Engineer: The target is the ribonuclease P protein component from an unclassified Anaerolineae bacterium: MERRHRLTCSRQFQEVRRRGRSWSHPLLVLLALGNSLPYSRFGFLVGKRIGKAVMRNRVKRWMREAMRSRLADVFPGWDVVLIARAPIVRADLSNIKQALDSLLRQAGLMPEMPKTPHVTK

The starting design is an 84-residue minibinder: EIELPARPKRVKLGDVTQYHWEIELDGREYDVFARINENRPDEVRAYVRDDDRMAPIEAEVEADHLRVRLDGRTVRVSRDGEEQ

Predicted structure:
Amino acid sequence: MERRHRLTCSRQFQEVRRRGRSWSHPLLVLLALGNSLPYSRFGFLVGKRIGKAVMRNRVKRWMREAMRSRLADVFPGWDVVLIARAPIVRADLSNIKQALDSLLRQAGLMPEMPKTPHVTK
Amino acid sequence: EIELPARPKRVKLGDVTQYHWEIELDGREYDVFARINENRPDEVRAYVRDDDRMAPIEAEVEADHLRVRLDGRTVRVSRDGEEQ
Repeated sequence: MERRHRLTCSRQFQEVRRRGRSWSHPLLVLLALGNSLPYSRFGFLVGKRIGKAVMRNRVKRWMREAMRSRLADVFPGWDVVLIARAPIVRADLSNIKQALDSLLRQAGLMPEMPKTPHVTK
Repeated sequence: EIELPARPKRVKLGDVTQYHWEIELDGREYDVFARINENRPDEVRAYVRDDDRMAPIEAEVEADHLRVRLDGRTVRVSRDGEEQ
């Protein structure tokens, strides 16, 4: 993920937490705030209650990977913070991607699917 | 059709250029975004953001401008602007 797409300083995180709207999933919380840029930025918070440093770094790495896989589909113009919740320690990358997709759609940060019928698998 | 003087912030990401215009039309303010692939301009994706939502809008790419449908009108804005 390119550096321009990263929230890196506490002021940026604080603005999103103070002014943004939130959506919750058992694995993650998503906060979003509109920005004035032609691209979106992303930050990842993994609190100490998630576990030891090795675990926190693993969770953060997976959250970044999940977000990177959706970067092309997310609308520009948003500052987004993802916060890990405790159950995430037992999730795999696929679970985290599904949680992220759900949150992005609920928040209106991804286009809706076309109206063509979806065949249930 | 109306041409407005708004100039965008823009960023080139590979073959795609992404744009943000702040537009005023009839006393209302709009944030308009676009993704333009210079090799496939017919696949332009454009959006307007209100407080909490992005909505797709119709758009047509020109060499130096973007034409968008906004609030029932065709609006034309320059693609020349500040690189990010």

How does it sit?

Analyst: Every structure and binding change here is computed, not measured. The binder lays its strands across target loops. Its K9, V11, L13, Q18 and H20 meet target R4 and the S36 to P38 stretch, while its F33, Y47 and M54 cover target F75 to W78. Binder R49 hydrogen-bonds to the target backbone at N35 and G77, and binder D52 forms a salt bridge with target R21.

Engineer: Is L13F+R49L+D51V+D52E expected to enhance or reduce affinity?

Analyst: It is expected to reduce it sharply, and the binder has no reliable placement. Leucine cannot make binder R49's hydrogen bonds, a plausible cause, though the other swaps may contribute.

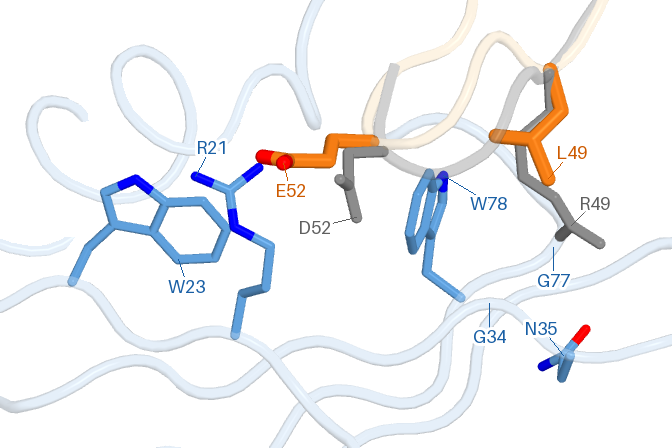
D52E and R49L are overlaid on the starting pose near target R21, N35, G77 and W78, with old side chains gray, new ones orange and target residues blue. Each close-up shows one of several predicted models, with close polar atoms joined by dashes; the text follows the consensus of the predictions, so the two can differ.

Engineer: Say we engineer in V11A+Q18S. Gain, loss, or no real change?

Analyst: A predicted gain, making this the working design. Binder A11 touches target Y39, where valine met R4 and P38. Binder S18 keeps the hydrogen bond to target P38's backbone and now rests against that proline. Smaller side chains may let the strands settle closer, since binder K12's backbone gains a hydrogen bond to target R4.

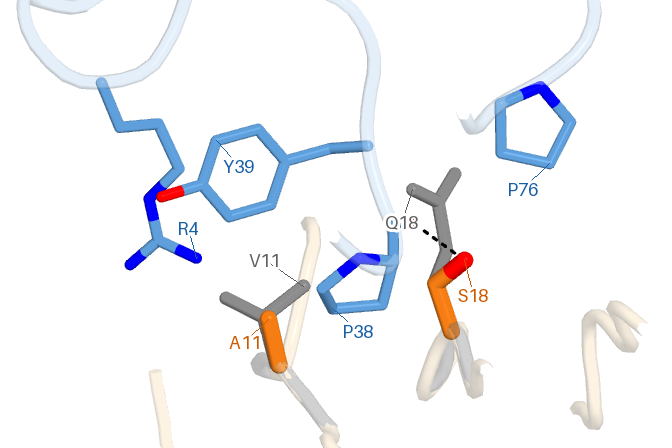
V11A and Q18S appear with target R4, P38, Y39 and P76.

Engineer: Is H20R+R49K predicted to bind more strongly?

Analyst: No, it is predicted to bind more weakly. Binder R20 hydrogen-bonds to the target backbone at N35 and L37 instead of S36. Binder K49 still lies against target W78 but loses the bonds to N35 and G77. Lysine's amine probably cannot bridge backbone carbonyls as arginine's broad guanidinium does.

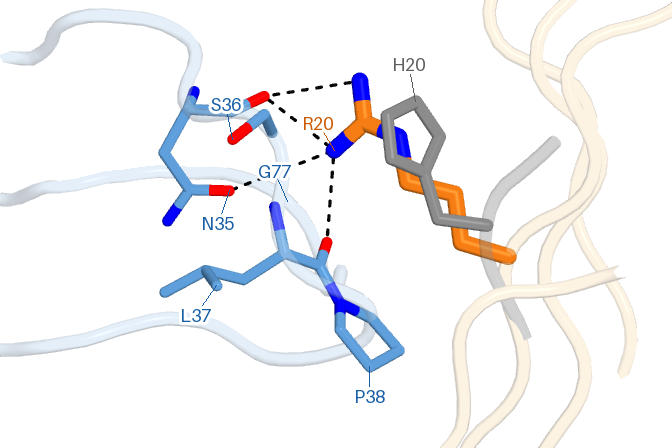
H20R is shown beside target N35 to P38 and G77.

Engineer: What's the effect of L13E+H20L+M54S?

Analyst: Positive, as modelled, and it becomes the working design. Binder E13 trades leucine's contact with target R4 for a hydrogen bond to H5, despite the like charge of target E2 nearby. Binder L20 gives up histidine's hydrogen bond but still covers target S36 to P38. Binder S54 stays against target F75 and hydrogen-bonds to W78, where methionine only packed. The new polar bonds may outweigh the losses.

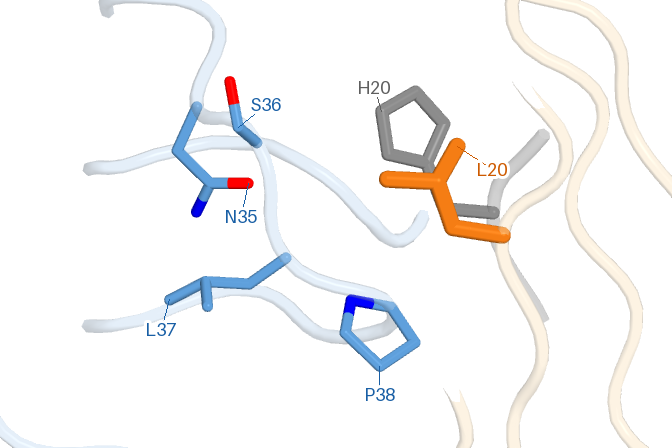
H20L is shown with target N35, S36, L37 and P38.

Engineer: Is A6V+D52G+P56E+E60R likely to strengthen binding?

Analyst: No, the prediction is neutral, so the working design stands. Binder G52 loses the salt bridge to target R21, and binder E56 only grazes target F75, where proline rested. Binder positions 6 and 60 make no lasting contact. A new salt bridge from binder E13 to target R4 may offset the losses, or they may matter little.

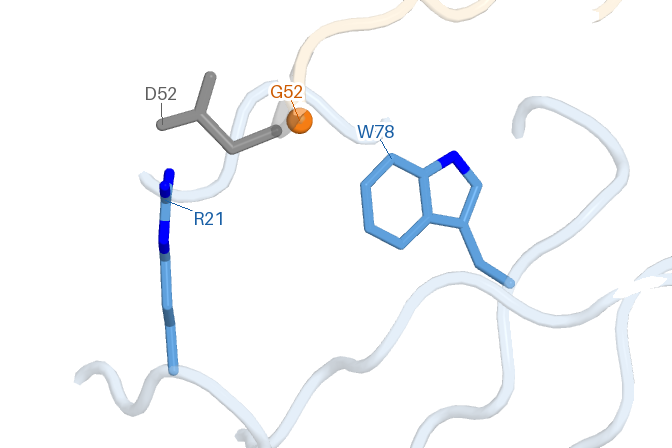
D52G appears with target R21 and W78.

Engineer: If I drop A11L+K12I+R49E+S54A from the panel, am I missing a better binder?

Analyst: No, drop it; predicted binding falls steeply, with no dependable pose. Glutamate at binder 49 cannot donate hydrogen bonds to the target's carbonyls, and alanine at 54 lacks the hydroxyl that bonded to target W78. Either could explain it.

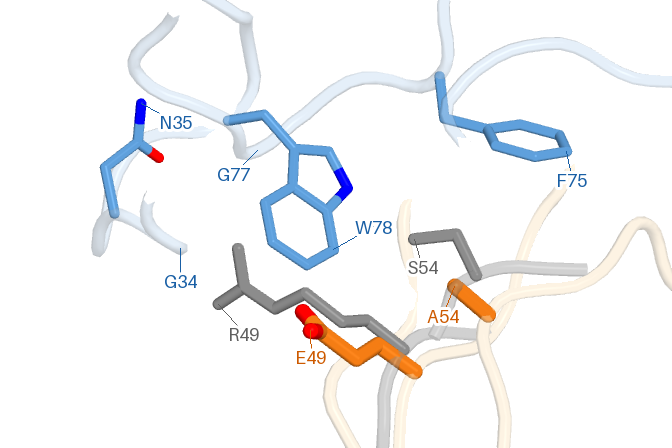
R49E and S54A are superimposed on the working design's pose near target N35, F75, G77 and W78.

Engineer: Should E13Q+Y19H+E22M+R45D raise or lower affinity?

Analyst: It is expected to lower it greatly. Binder Q13 hydrogen-bonds to target E2 instead of H5. Binder D45 exchanges arginine's bond to target A72's backbone for a salt bridge with target K115. Binder position 19 skims target P38 either way, and 22 loses a faint touch on target S36. The new partners may be poor substitutes, but the contacts hardly explain so large a drop.

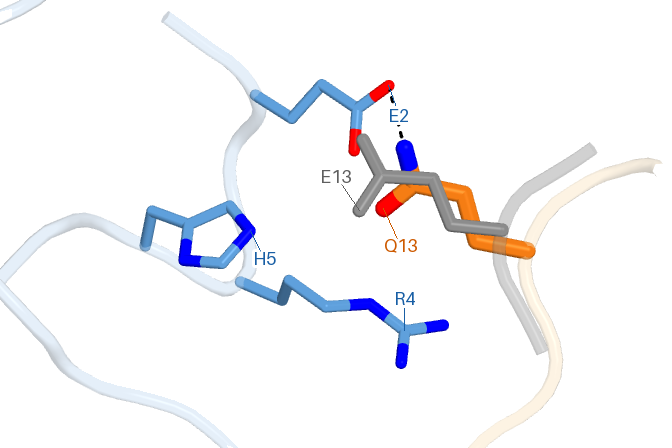
E13Q is drawn with target E2, R4 and H5.

Engineer: Suppose we introduce D50F+D52G+A63G+Q84M. Gain, loss, or no real change?

Analyst: A computed gain, and this is now the working design. Binder positions 50 and 63 have no stable target contact, G52 gives up the salt bridge to target R21, and binder M84 meets target P38 as glutamine did. Methionine may suit that nonpolar ring better, and binder E13 now nestles against target R4 and H5, but no single swap can take the credit.

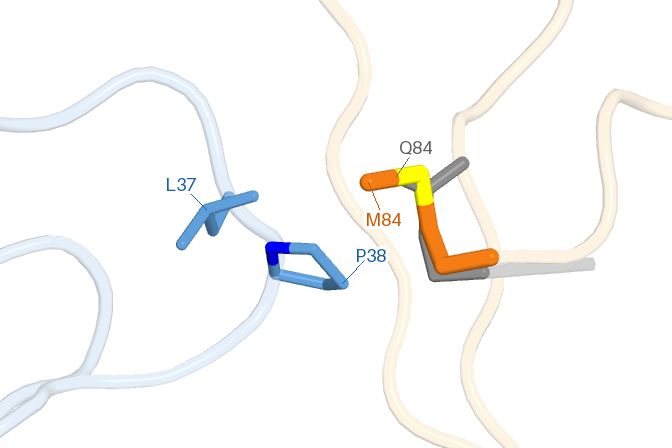
Q84M is shown beside target L37 and P38.

Engineer: Is G52D+S54M predicted to bind more tightly?

Analyst: No, weaker binding is predicted. Both swaps restore starting residues, yet binder D52 only brushes target W78, like glycine, without regaining its salt bridge. Binder M54 contacts target F75 and W78 but loses serine's hydrogen bond. Its bulk may also shift the sheet, as binder F33 leaves target P38 and binder P56 leaves target F75.

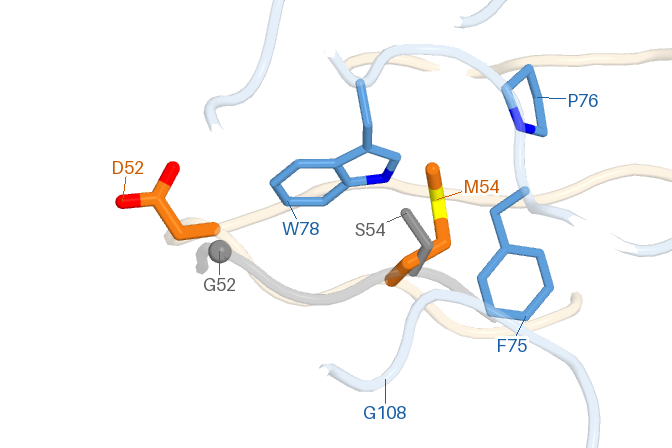
S54M and G52D appear with target F75, P76, W78 and G108.

Engineer: What does R10Y+E13N+Y19W+Y47M do to binding?

Analyst: Negative, and heavily so in the prediction. Binder E13 had a salt bridge to target R4 and a hydrogen bond to H5; the shorter, neutral asparagine bonds to target E2 instead. Binder M47 keeps tyrosine's contacts with target F75 and P76, though without a flat ring, and binder positions 10 and 19 remain peripheral. The lost charge pair may be part of the cost.

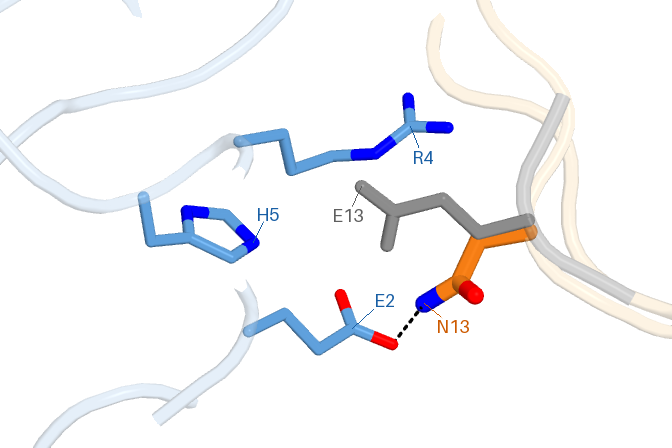
E13N is shown near target E2, R4 and H5.

Engineer: Is K9N+E13R+Y19L likely to tighten binding?

Analyst: No, it is predicted to weaken it. Binder N9 loses lysine's hydrogen bond to target S36's backbone, while binder L19 still just grazes target P38. Binder R13 leaves target R4 and H5 for a salt bridge with E2. That patch offers a partner for either charge, but the acid's pairing may be the more useful.

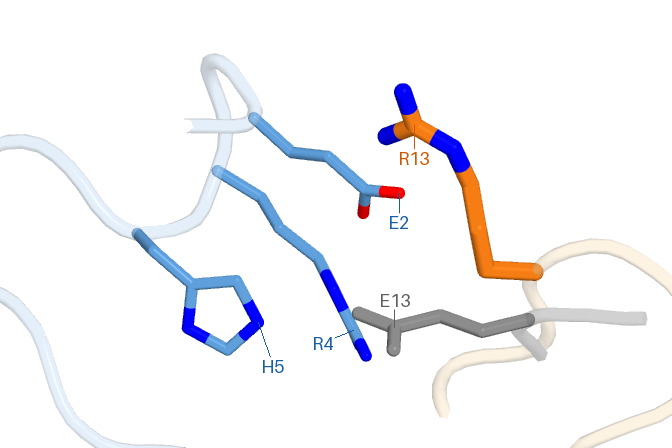
E13R appears alongside target E2, R4 and H5.

Engineer: Would leaving out K12Y+E13Q+R49V+R53K mean missing a better binder?

Analyst: No, computed binding declines severely, and no convincing pose emerges. Binder K12 and R53 were marginal contacts. Likelier causes are the short, nonpolar V49, which cannot bond to the target backbone, and Q13, which has no charge to offer target R4.

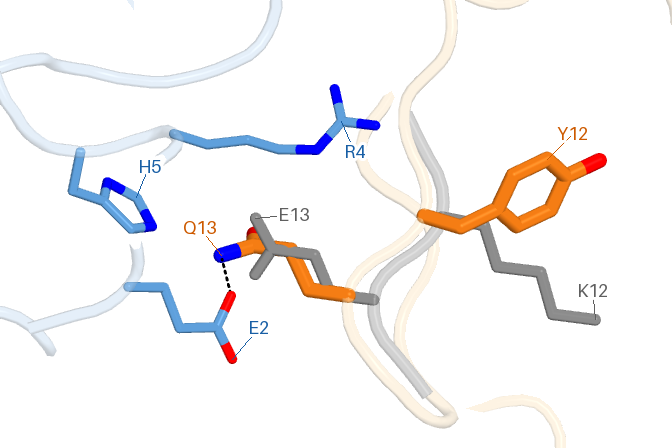
E13Q and K12Y are drawn with target E2, R4 and H5.

Engineer: Is K12D+S18F expected to enhance or reduce affinity?

Analyst: It is expected to do neither, so it isn't carried forward. Binder D12 hydrogen-bonds to target R4, which lysine only brushed, but does so through its backbone. Binder F18 rests on target P38 as serine did, suggesting room for a ring there without a clear reward.

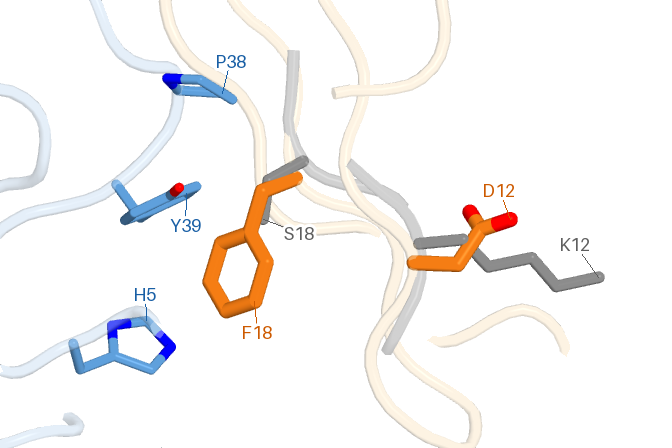
S18F and K12D are shown with target H5, P38 and Y39.

Engineer: Say we build A11I+F33Y. Gain, loss, or no real change?

Analyst: A modelled loss. Binder I11 adds target R4 to its Y39 contact, and binder Y33 keeps phenylalanine's contacts with target P38, P76 and G77. However, binder E13 no longer packs against target H5, nor binder S18 against target P38. Extra bulk at either swapped position may nudge the sheet away.

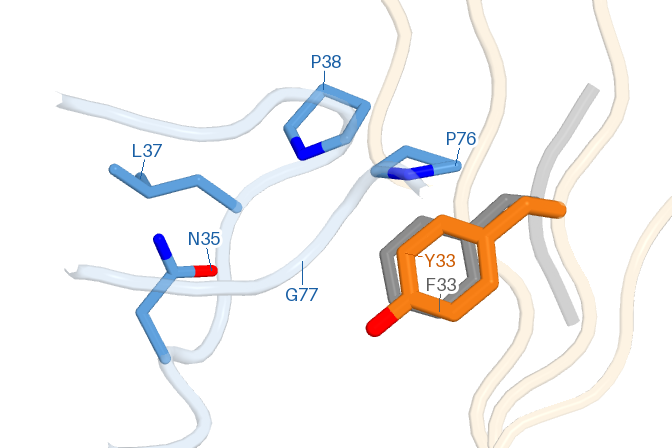
F33Y appears among target N35, L37, P38, P76 and G77.

Engineer: Is F33E+Y47H+R49V predicted to bind more strongly?

Analyst: No, far weaker binding is predicted, without a trustworthy pose. Binder E33 puts a charge where a ring met target P38 and P76, binder H47 offers target F75 a smaller, more polar ring, and binder V49 removes arginine's hydrogen bonds. Together they probably dismantle the center of the interface.

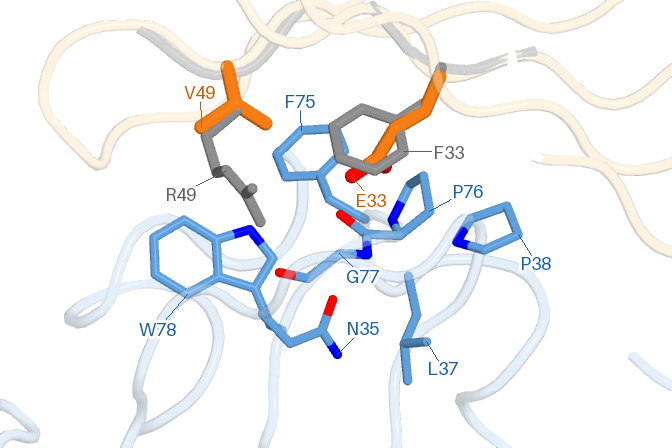
F33E and R49V are laid onto the working design's pose near target N35, P38, P76, G77 and W78.

Engineer: And the effect of Y19D+E22L+F33Y?

Analyst: Negative, by a large predicted margin. Binder D19 skims target P38 as tyrosine did, binder L22 loses a faint contact with target S36, and binder Y33 keeps the same neighbors. These contacts don't explain the drop. The added hydroxyl may fit poorly between the prolines, or aspartate, a poor strand former, may unsettle the sheet.

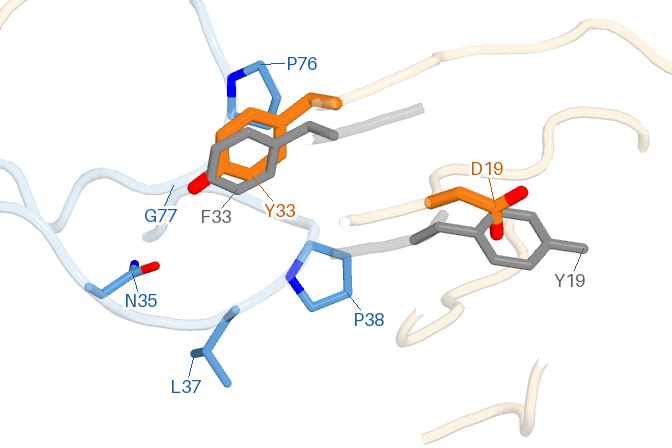
F33Y and Y19D are shown with target N35, L37, P38, P76 and G77.

Engineer: Which design comes out best overall?

Analyst: The one carrying V11A+L13E+Q18S+H20L+D50F+D52G+M54S+A63G+Q84M. It is predicted to bind far better than the start, with a confidently modelled interface.

Its sequence is: EIELPARPKRAKEGDVTSYLWEIELDGREYDVFARINENRPDEVRAYVRFDGRSAPIEAEVEGDHLRVRLDGRTVRVSRDGEEM

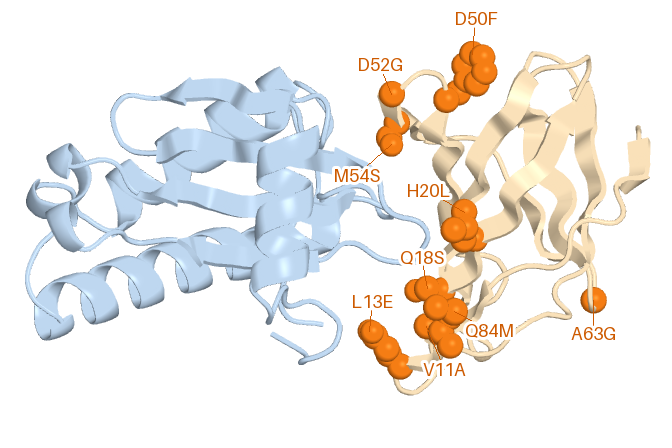
The whole final complex shows the target in pale blue and the binder in pale orange, with side chains that differ from the start as orange spheres.

Engineer: So what does this target want from a binder?

Analyst: The swaps come in groups, so each preference is an inference. The predictions most consistently favor arginine at binder 49, bridging the target backbone at N35 and G77. Around it they favor nonpolar surfaces: binder L20 on target S36 to P38, binder F33 between target P38 and P76, and binder Y47 on target F75 and P76. At the edges they favor binder E13 pairing with target R4 and H5, binder S54 bonding to target W78, binder K9 reaching target S36, and a small residue at binder 11. Binder 18 seems tolerant, and the salt bridge to target R21 dispensable.

The predictions argue against replacing binder R49, even with lysine, adding polarity at 33, or removing the acid at 13. They also favor keeping binder Y19: it hardly meets the target, yet every design that replaces it fares worse.